# Fitting a nanobody to a Methylobacterium DUF2958 protein

The target, a DUF2958 domain-containing protein from Methylobacterium, or possibly one domain of it: MRGTLIYPHERKALEANGLTAVRRRQTDFAPVVRLWFQTSPLSWLLTHTLPENGDMAYGLAVQGGSEPSYELGYWSLAAFESFNQGDPRTGIISSSVFQVHAPLSSYIRALVRRRVWGY

The starting nanobody: EVQLVESGGGTVQPGGSLRLSCEVSGTSSSILSTGWDRQAPGKQRELVATIYTNGSTYYADSVKGRFAISRDKDKNTVYLEMNNLKPEDTAVYYCDVVRFSRRSLTYINSWGQGTQVTVSS

Predicted structure:
Amino acid sequence: MRGTLIYPHERKALEANGLTAVRRRQTDFAPVVRLWFQTSPLSWLLTHTLPENGDMAYGLAVQGGSEPSYELGYWSLAAFESFNQGDPRTGIISSSVFQVHAPLSSYIRALVRRRVWGY
Amino acid sequence: EVQLVESGGGTVQPGGSLRLSCEVSGTSSSILSTGWDRQAPGKQRELVATIYTNGSTYYADSVKGRFAISRDKDKNTVYLEMNNLKPEDTAVYYCDVVRFSRRSLTYINSWGQGTQVTVSS
């Protein structure tokens, strides 16, 4: 179990990817960190932050379970940090190091294939 | 918006049992948890029990071991089994649904109209 939701070295990797995105007009990075609810099949794979606003992280939100879906977008890192305020109704968001170094788009293709083909 | 209909309240003697029901409808797929709050006269509303999307549960210390929350297999009705009831359990019980916006990382509570539970000797 990790003691910090997003470690400083992960924050720096998100920022470095953000600078690369502007310089090379590329946004299809490997995820740096995964966040998820312990009590819901909802998770986020984050790749980079905006250079002008390092609180806003780009990534893929994935909802599993009986009504699977996904969404690309930007999310506030501070909002993730503040979510764990101890209200039992919401549960707890956790984080993990991302072990597989494939571009974000490969995860999207896998999700689309699973929904269409059932695997 | 969600629609919540509670039922099953009533009057019982100490040591008795009641089963509350909450039917949830009108929602998208954004529900994070469904549970029960209660409010006794002159007191603040408090969380009693909740059940999350993955089926795990939470109970307030005051009801742990006596109350059990569950969901039917269709997931449209949540139950609160209340056993070994005590006078201090007397309150209006409200069904409480938490919906979550994954875009803004915010949540919204919705409550029903409430059902009265009275425990008196």
């Amino acid at each position: 179990m990790r003691g910090t939701l997003i470690y400083p070295h992960e924050r720096k990797a998100l920022e470095a990817n953000g600078l690369t995105a502007v310089r090379r007009r590329q946004t299809d990075f490997a995820p740096v960190v995964r966040l998820w609810f312990q009590t819901s099949p909802l998770s986020w794979l984050l790749t980079h932050t905006l250079p002008e606003n390092g609180d806003m992280a780009y990534g893929l939100a994935v909802q599993g379970g009986s009504e699977p879906s996904y969404e690309l977008g930007y999310w506030s890192l501070a909002a993730f940090e503040s979510f764990n305020q101890g209200d039992p109704r919401t549960g707890i968001i956790s984080s993990s190091v991302f072990q597989v170094h494939a571009p974000l788009s490969s995860y999207i293709r896998a999700l689309v294939r699973r929904r269409v083909w059932g695997y | 918006e969600v629609q919540l209909v509670e039922s099953g309240g009533g009057t019982v003697q100490p040591g008795g049992s009641l089963r509350l029901s909450c039917e949830v409808s009108g929602t998208s797929s954004s529900i994070l948890s469904t549970g029960w709050d209660r409010q006794a006269p002159g007191k603040q509303r408090e969380l009693v029990a909740t059940i999350y999307t993955n089926g795990s549960t939470y109970y307030a210390d005051s009801v742990k071991g006596r109350f059990a929350i569950s969901r039917d297999k269709d997931k449209n009705t949540v139950y609160l089994e209340m056993n070994n009831l005590k006078p201090e359990d007397t309150a209006v019980y409200y069904c409480d649904v938490v919906r979550f916006s994954r875009r803004s990382l915010t949540y919204i509570n919705s409550w029903g109209q409430g059902t009265q539970v009275t425990v008196s000797s």

The target's site had a hydrophobic patch formed by Phe37, Leu42, Trp44, Trp75, Phe80 and Phe83, which the nanobody's CDR3 loop covered. CDR2 lay along target residues Gln38 to Pro41, while target Pro88, Arg89 and Thr90 met both loops and framework. Numbering is sequential along each chain, not by an antibody scheme. All structures and effects on binding were computed, not measured.

## 1. Positions 54 and 105

The first variant put aspartate in place of binder Asn54, which touched target Gln38 and Thr39, and isoleucine in place of Leu105, which lay against target Trp44, Trp75, Ala79 and Phe80. Predicted binding was greatly improved, and this became the running best.

Ile105 kept those neighbours and also reached target Phe83, while Asp54 lost the hydrogen bond to the Gln38 backbone. Elsewhere, binder Arg102 settled against target Trp44 and let go of Ser69, and binder Tyr107 lost its hydrogen bond to target Asp87. Isoleucine's branching may suit the aromatic patch, though this variant alone could not separate the substitutions.

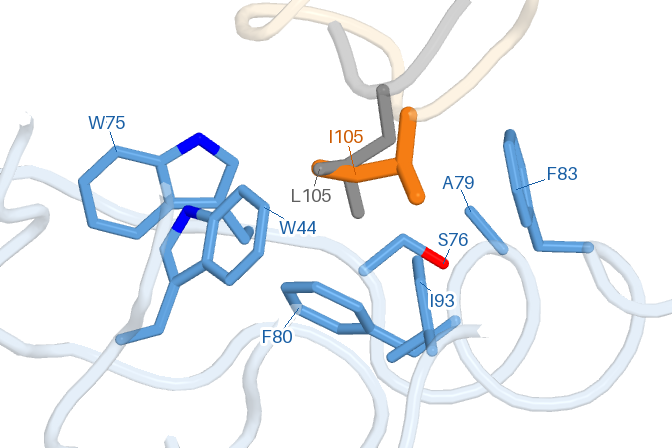
Isoleucine (orange) in place of Leu105 (gray), among target residues (blue) including Trp44, Trp75, Phe80 and Phe83. In every panel, a dashed line is a polar contact in that particular model; only those that persist from model to model count as bonds in the text.

## 2. Position 98

Next came phenylalanine in place of binder Val98, which rested on target Arg89. The modelled interface deteriorated. The ring touched Thr90 as well as Arg89, but binder Arg102 came away from target Trp44, so the added bulk may have disturbed CDR3.

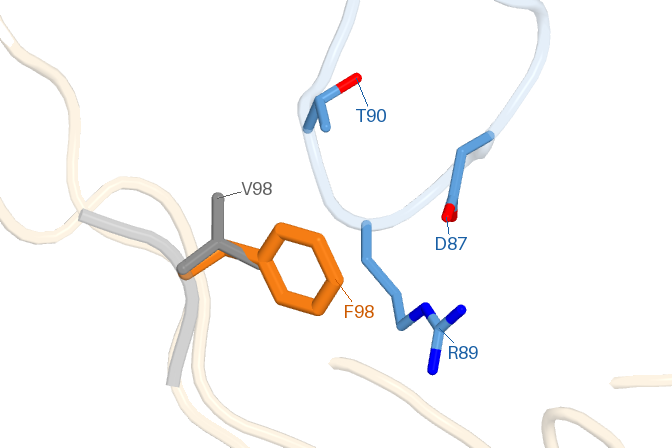
Phenylalanine in place of Val98, near target Asp87, Arg89 and Thr90.

## 3. Position 32

Tryptophan went in place of binder Leu32, a CDR1 residue nestled against target Phe37 and Thr90. This variant was expected to be a much weaker binder. It had no reliable bound structure to inspect, but the large indole plausibly lacked room.

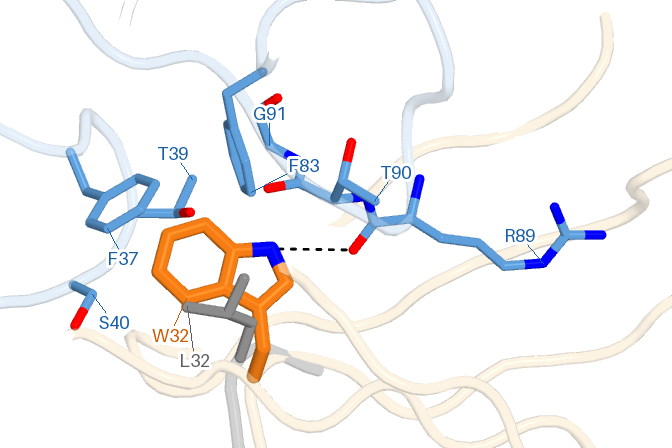
Tryptophan in place of Leu32, near target Phe37, Phe83 and Thr90.

## 4. Positions 33 and 100

This variant had alanine in place of binder Ser33, which hydrogen-bonded to the backbone of target Arg89, and serine in place of Phe100, which sat among target Phe37, Leu42, Trp44 and Phe83. Predicted binding was sharply reduced, and the nanobody could not be placed reliably. Stripping a ring from the hydrophobic patch is a likely cause, but losing the Ser33 hydroxyl may also have mattered.

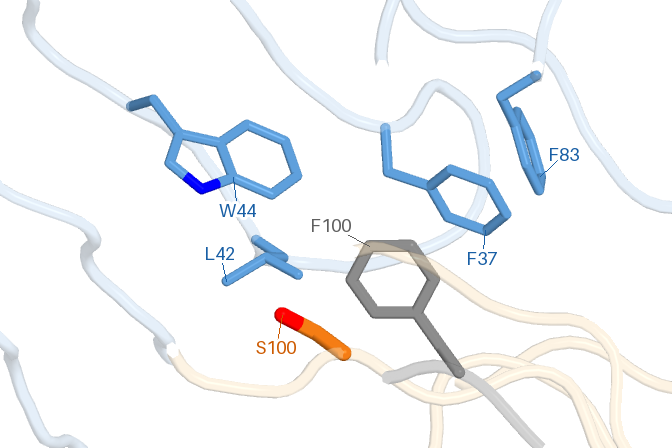
Serine in place of Phe100, with target Phe37, Leu42, Trp44 and Phe83.

## 5. Position 33

Proline in place of binder Ser33 changed that partner of the target's Arg89 backbone on its own. The modelled interface deteriorated severely, leaving the contacts uncertain. Proline lacks a hydroxyl and constrains the backbone, and either could be responsible.

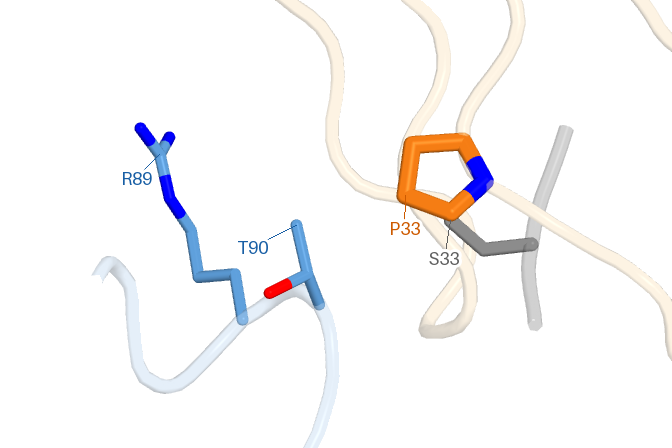
Proline in place of Ser33, beside target Arg89 and Thr90.

## 6. Position 102

Leucine went in place of binder Arg102, which in the running best touched target Trp44 and Ala61 and formed a salt bridge with Glu71. Predicted binding was essentially unchanged. Leucine gave up the salt bridge but kept the packing and a hydrogen bond from its own backbone to target Trp75, suggesting that the charge was dispensable. The running best retained arginine.

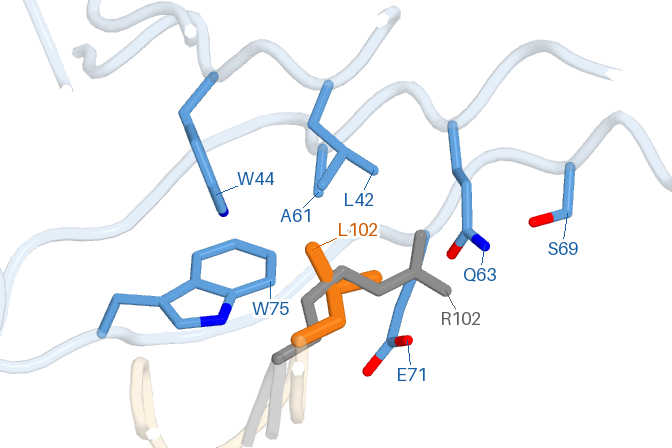
Leucine in place of Arg102, near target Trp44, Ala61, Glu71 and Trp75.

## 7. Position 54

Asparagine in place of binder Asp54, which lay on target Thr39 and bonded to it backbone to backbone, restored the starting residue. The modelled interface held about level, although the hydrogen bond to target Gln38 returned. That points to Ile105 as the source of the first variant's gain. Asp54 stayed in the running best.

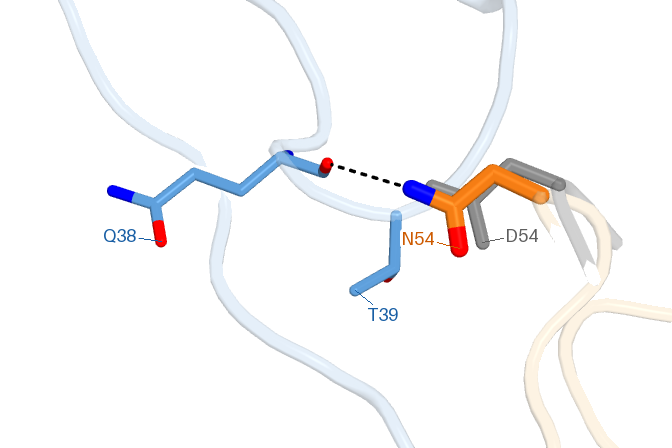
Asparagine in place of Asp54, beside target Gln38 and Thr39.

## 8. Positions 53 and 102

Proline in place of binder Thr53, which touched target Ser40 and Pro41, was paired with leucine in place of Arg102, the partner of target Glu71. Predicted binding hardly moved, and neither was kept. Pro53 held the same neighbours, and Leu102 lay against target Trp44, Ala61 and Trp75, so nonpolar contact seemed sufficient at both positions.

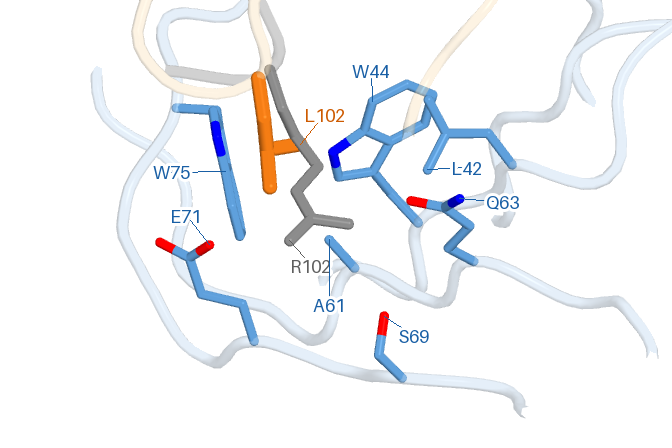
Leucine in place of Arg102, with target Trp44, Ala61, Glu71 and Trp75.

## 9. Position 107

Here leucine stood in place of binder Tyr107, whose ring leaned on target Phe83 and Thr90. The expected result was a far weaker binder, with no dependable bound arrangement. Leucine is hydrophobic too, so the ring's reach or flat face may be what counted.

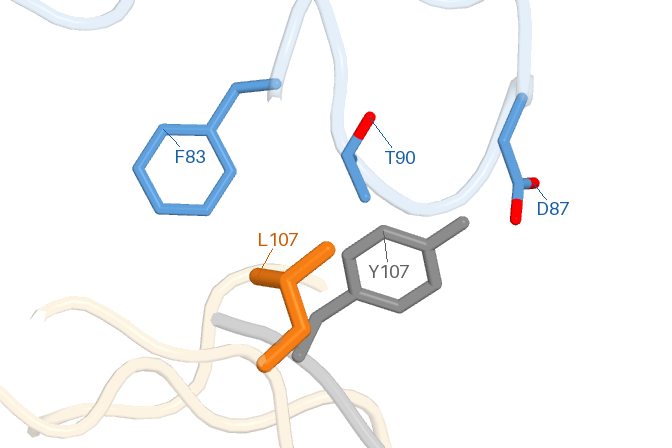
Leucine in place of Tyr107, near target Phe83, Asp87 and Thr90.

## 10. Positions 33 and 96

The binder received phenylalanine in place of Ser33 and serine in place of Asp96. Both old residues held target Arg89, the first by its backbone and the second through a salt bridge. Predicted binding was greatly reduced, and the new contacts could not be trusted. Crowding by the ring, loss of the charge pair, or both could explain it.

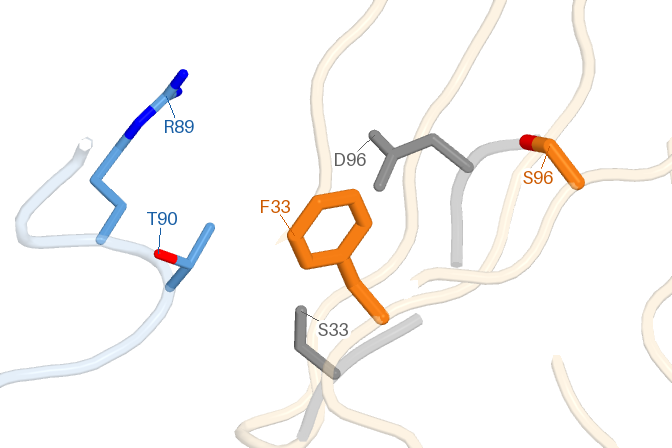
Phenylalanine in place of Ser33 and serine in place of Asp96, with target Arg89 and Thr90.

## 11. Position 30

Tyrosine went in place of binder Ser30, a CDR1 residue with no consistent contact with the target. The modelled interface improved, and Tyr30 joined Asp54 and Ile105 in the running best.

The ring lay against target Leu42 and Gln63. Hydrogen bonds also appeared from binder Thr53 to target Ser40 and from binder Arg102 to target Ser69. Tyrosine probably covered an edge of the hydrophobic patch that serine was too short to reach.

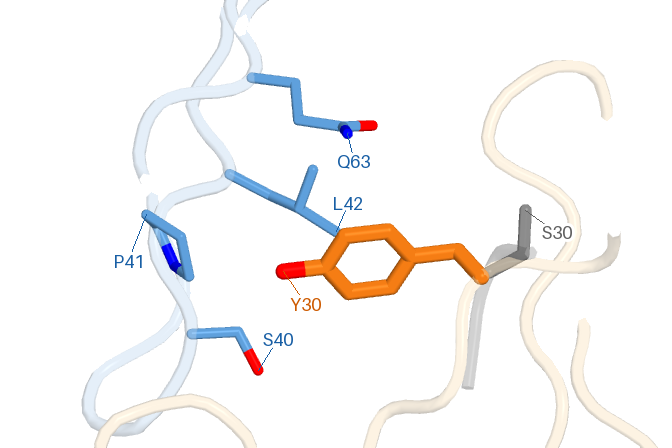
Tyrosine in place of Ser30, near target Ser40, Pro41, Leu42 and Gln63.

## 12. Positions 32 and 102

This variant combined tyrosine in place of binder Leu32, next to target Phe37 and Thr90, with lysine in place of Arg102, by now hydrogen-bonded to target Gln63 and Ser69. Predicted binding was steeply reduced, and no credible complex emerged. The earlier tryptophan result makes bulk at position 32 the likelier cause, though lysine was never tried alone.

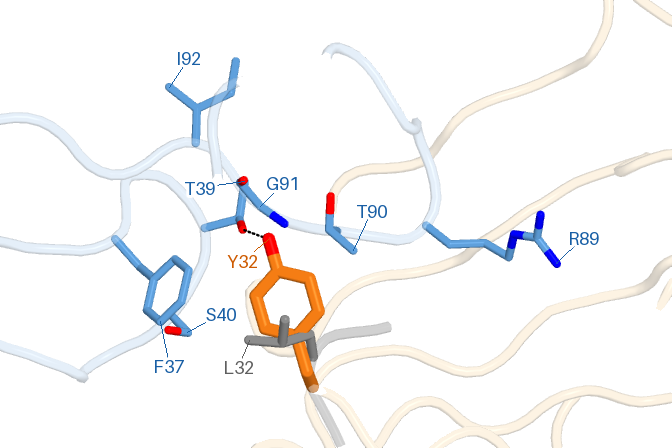
Tyrosine in place of Leu32, near target Phe37, Thr39 and Thr90.

## 13. Positions 28 and 53

Isoleucine in place of binder Ser28, which had no lasting target contact, came with proline in place of Thr53, which touched target Ser40 and Pro41. The variant was expected to bind about as well as the running best and was set aside. Ile28 found no regular partner either, and Pro53 touched only Ser40.

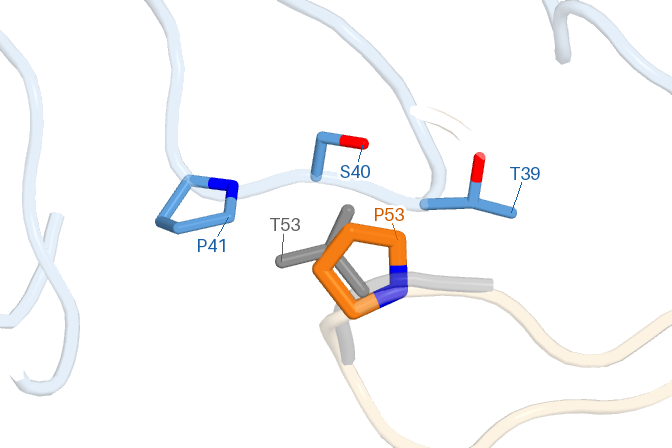
Proline in place of Thr53, beside target Thr39, Ser40 and Pro41.

## 14. Position 53

Proline in place of binder Thr53, the hydrogen-bond partner of target Ser40, was then tried alone. Predicted binding was about unchanged, and threonine stayed. Proline still rested on Ser40 but lost that bond and the contact with target Pro41, so apparently neither contributed much.

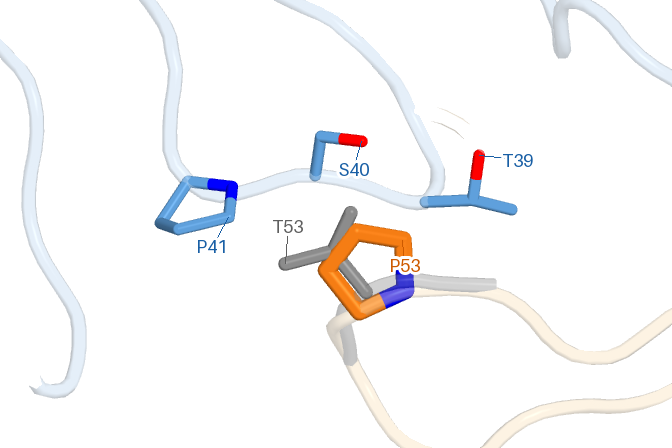
Proline in place of Thr53, with target Thr39, Ser40 and Pro41.

## 15. Positions 53 and 105

Isoleucine went in place of binder Thr53, by target Ser40 and Pro41, and alanine in place of Ile105, which touched target Trp44, Trp75, Ala79 and Phe80. The modelled interface deteriorated drastically, with no trustworthy placement of the nanobody. Alanine probably left a gap over the aromatic patch, although Ile53 may have shared the blame.

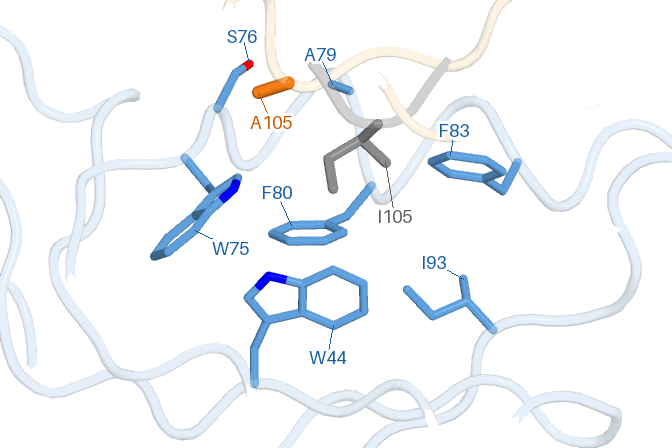
Alanine in place of Ile105, among target Trp44, Trp75, Ala79 and Phe80.

## 16. Position 104

Alanine was put in place of binder Ser104, which only grazed target Ala79. Predicted binding stayed much the same, and the substitution was not kept. Alanine made equally faint contact, suggesting that the hydroxyl added little.

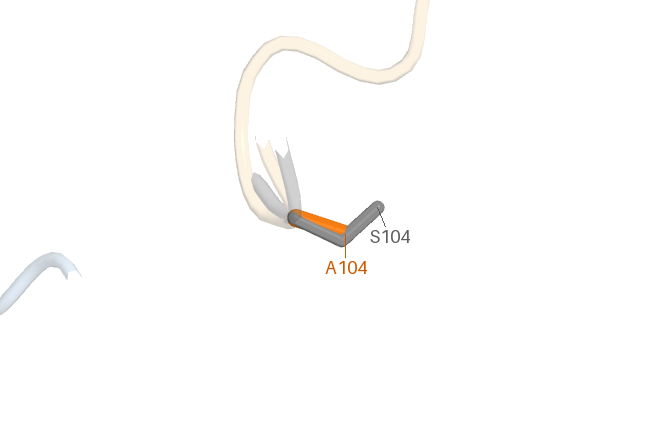
Alanine in place of Ser104, with no target residue near enough to draw.

## The resulting design

The overall best was variant 11, with tyrosine in place of Ser30, aspartate in place of Asn54 and isoleucine in place of Leu105. Its interface was modelled with confidence, and it was expected to be a much stronger binder than the starting nanobody.

Its sequence: EVQLVESGGGTVQPGGSLRLSCEVSGTSSYILSTGWDRQAPGKQRELVATIYTDGSTYYADSVKGRFAISRDKDKNTVYLEMNNLKPEDTAVYYCDVVRFSRRSITYINSWGQGTQVTVSS

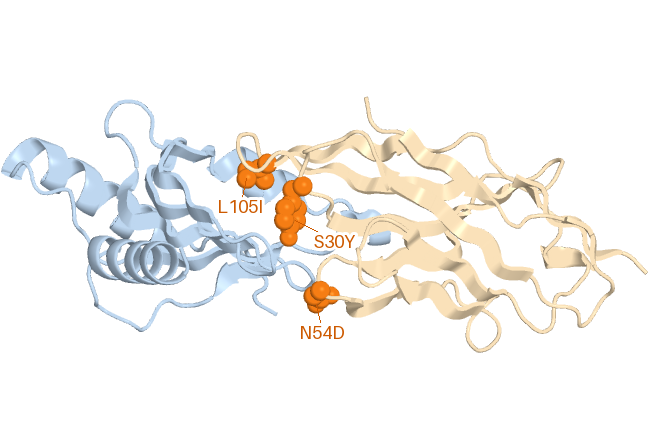
The whole final complex, with the target pale blue, the binder pale orange and the side chains that differ from the start as orange spheres.

## What this target wants from a binder

The predictions favored well-fitted hydrophobic cover of the target's aromatic patch: isoleucine at binder position 105, leucine at 32, and aromatic rings at 30, 107 and probably 100. They also favored keeping Ser33 at the backbone of target Arg89. Binder Asp37 and Asp96 paired with that arginine's charge and look worth preserving, though Asp37 was never varied and Asp96 never alone.

There was more latitude at binder positions 28, 53, 54, 102 and 104, where some substitutions cost little even when they removed a polar contact. The predictions argued against large aromatics at 32 and 98, proline at 33 and leucine at 107. On the less certain evidence of paired substitutions, small side chains at 100 and 105 are also best avoided.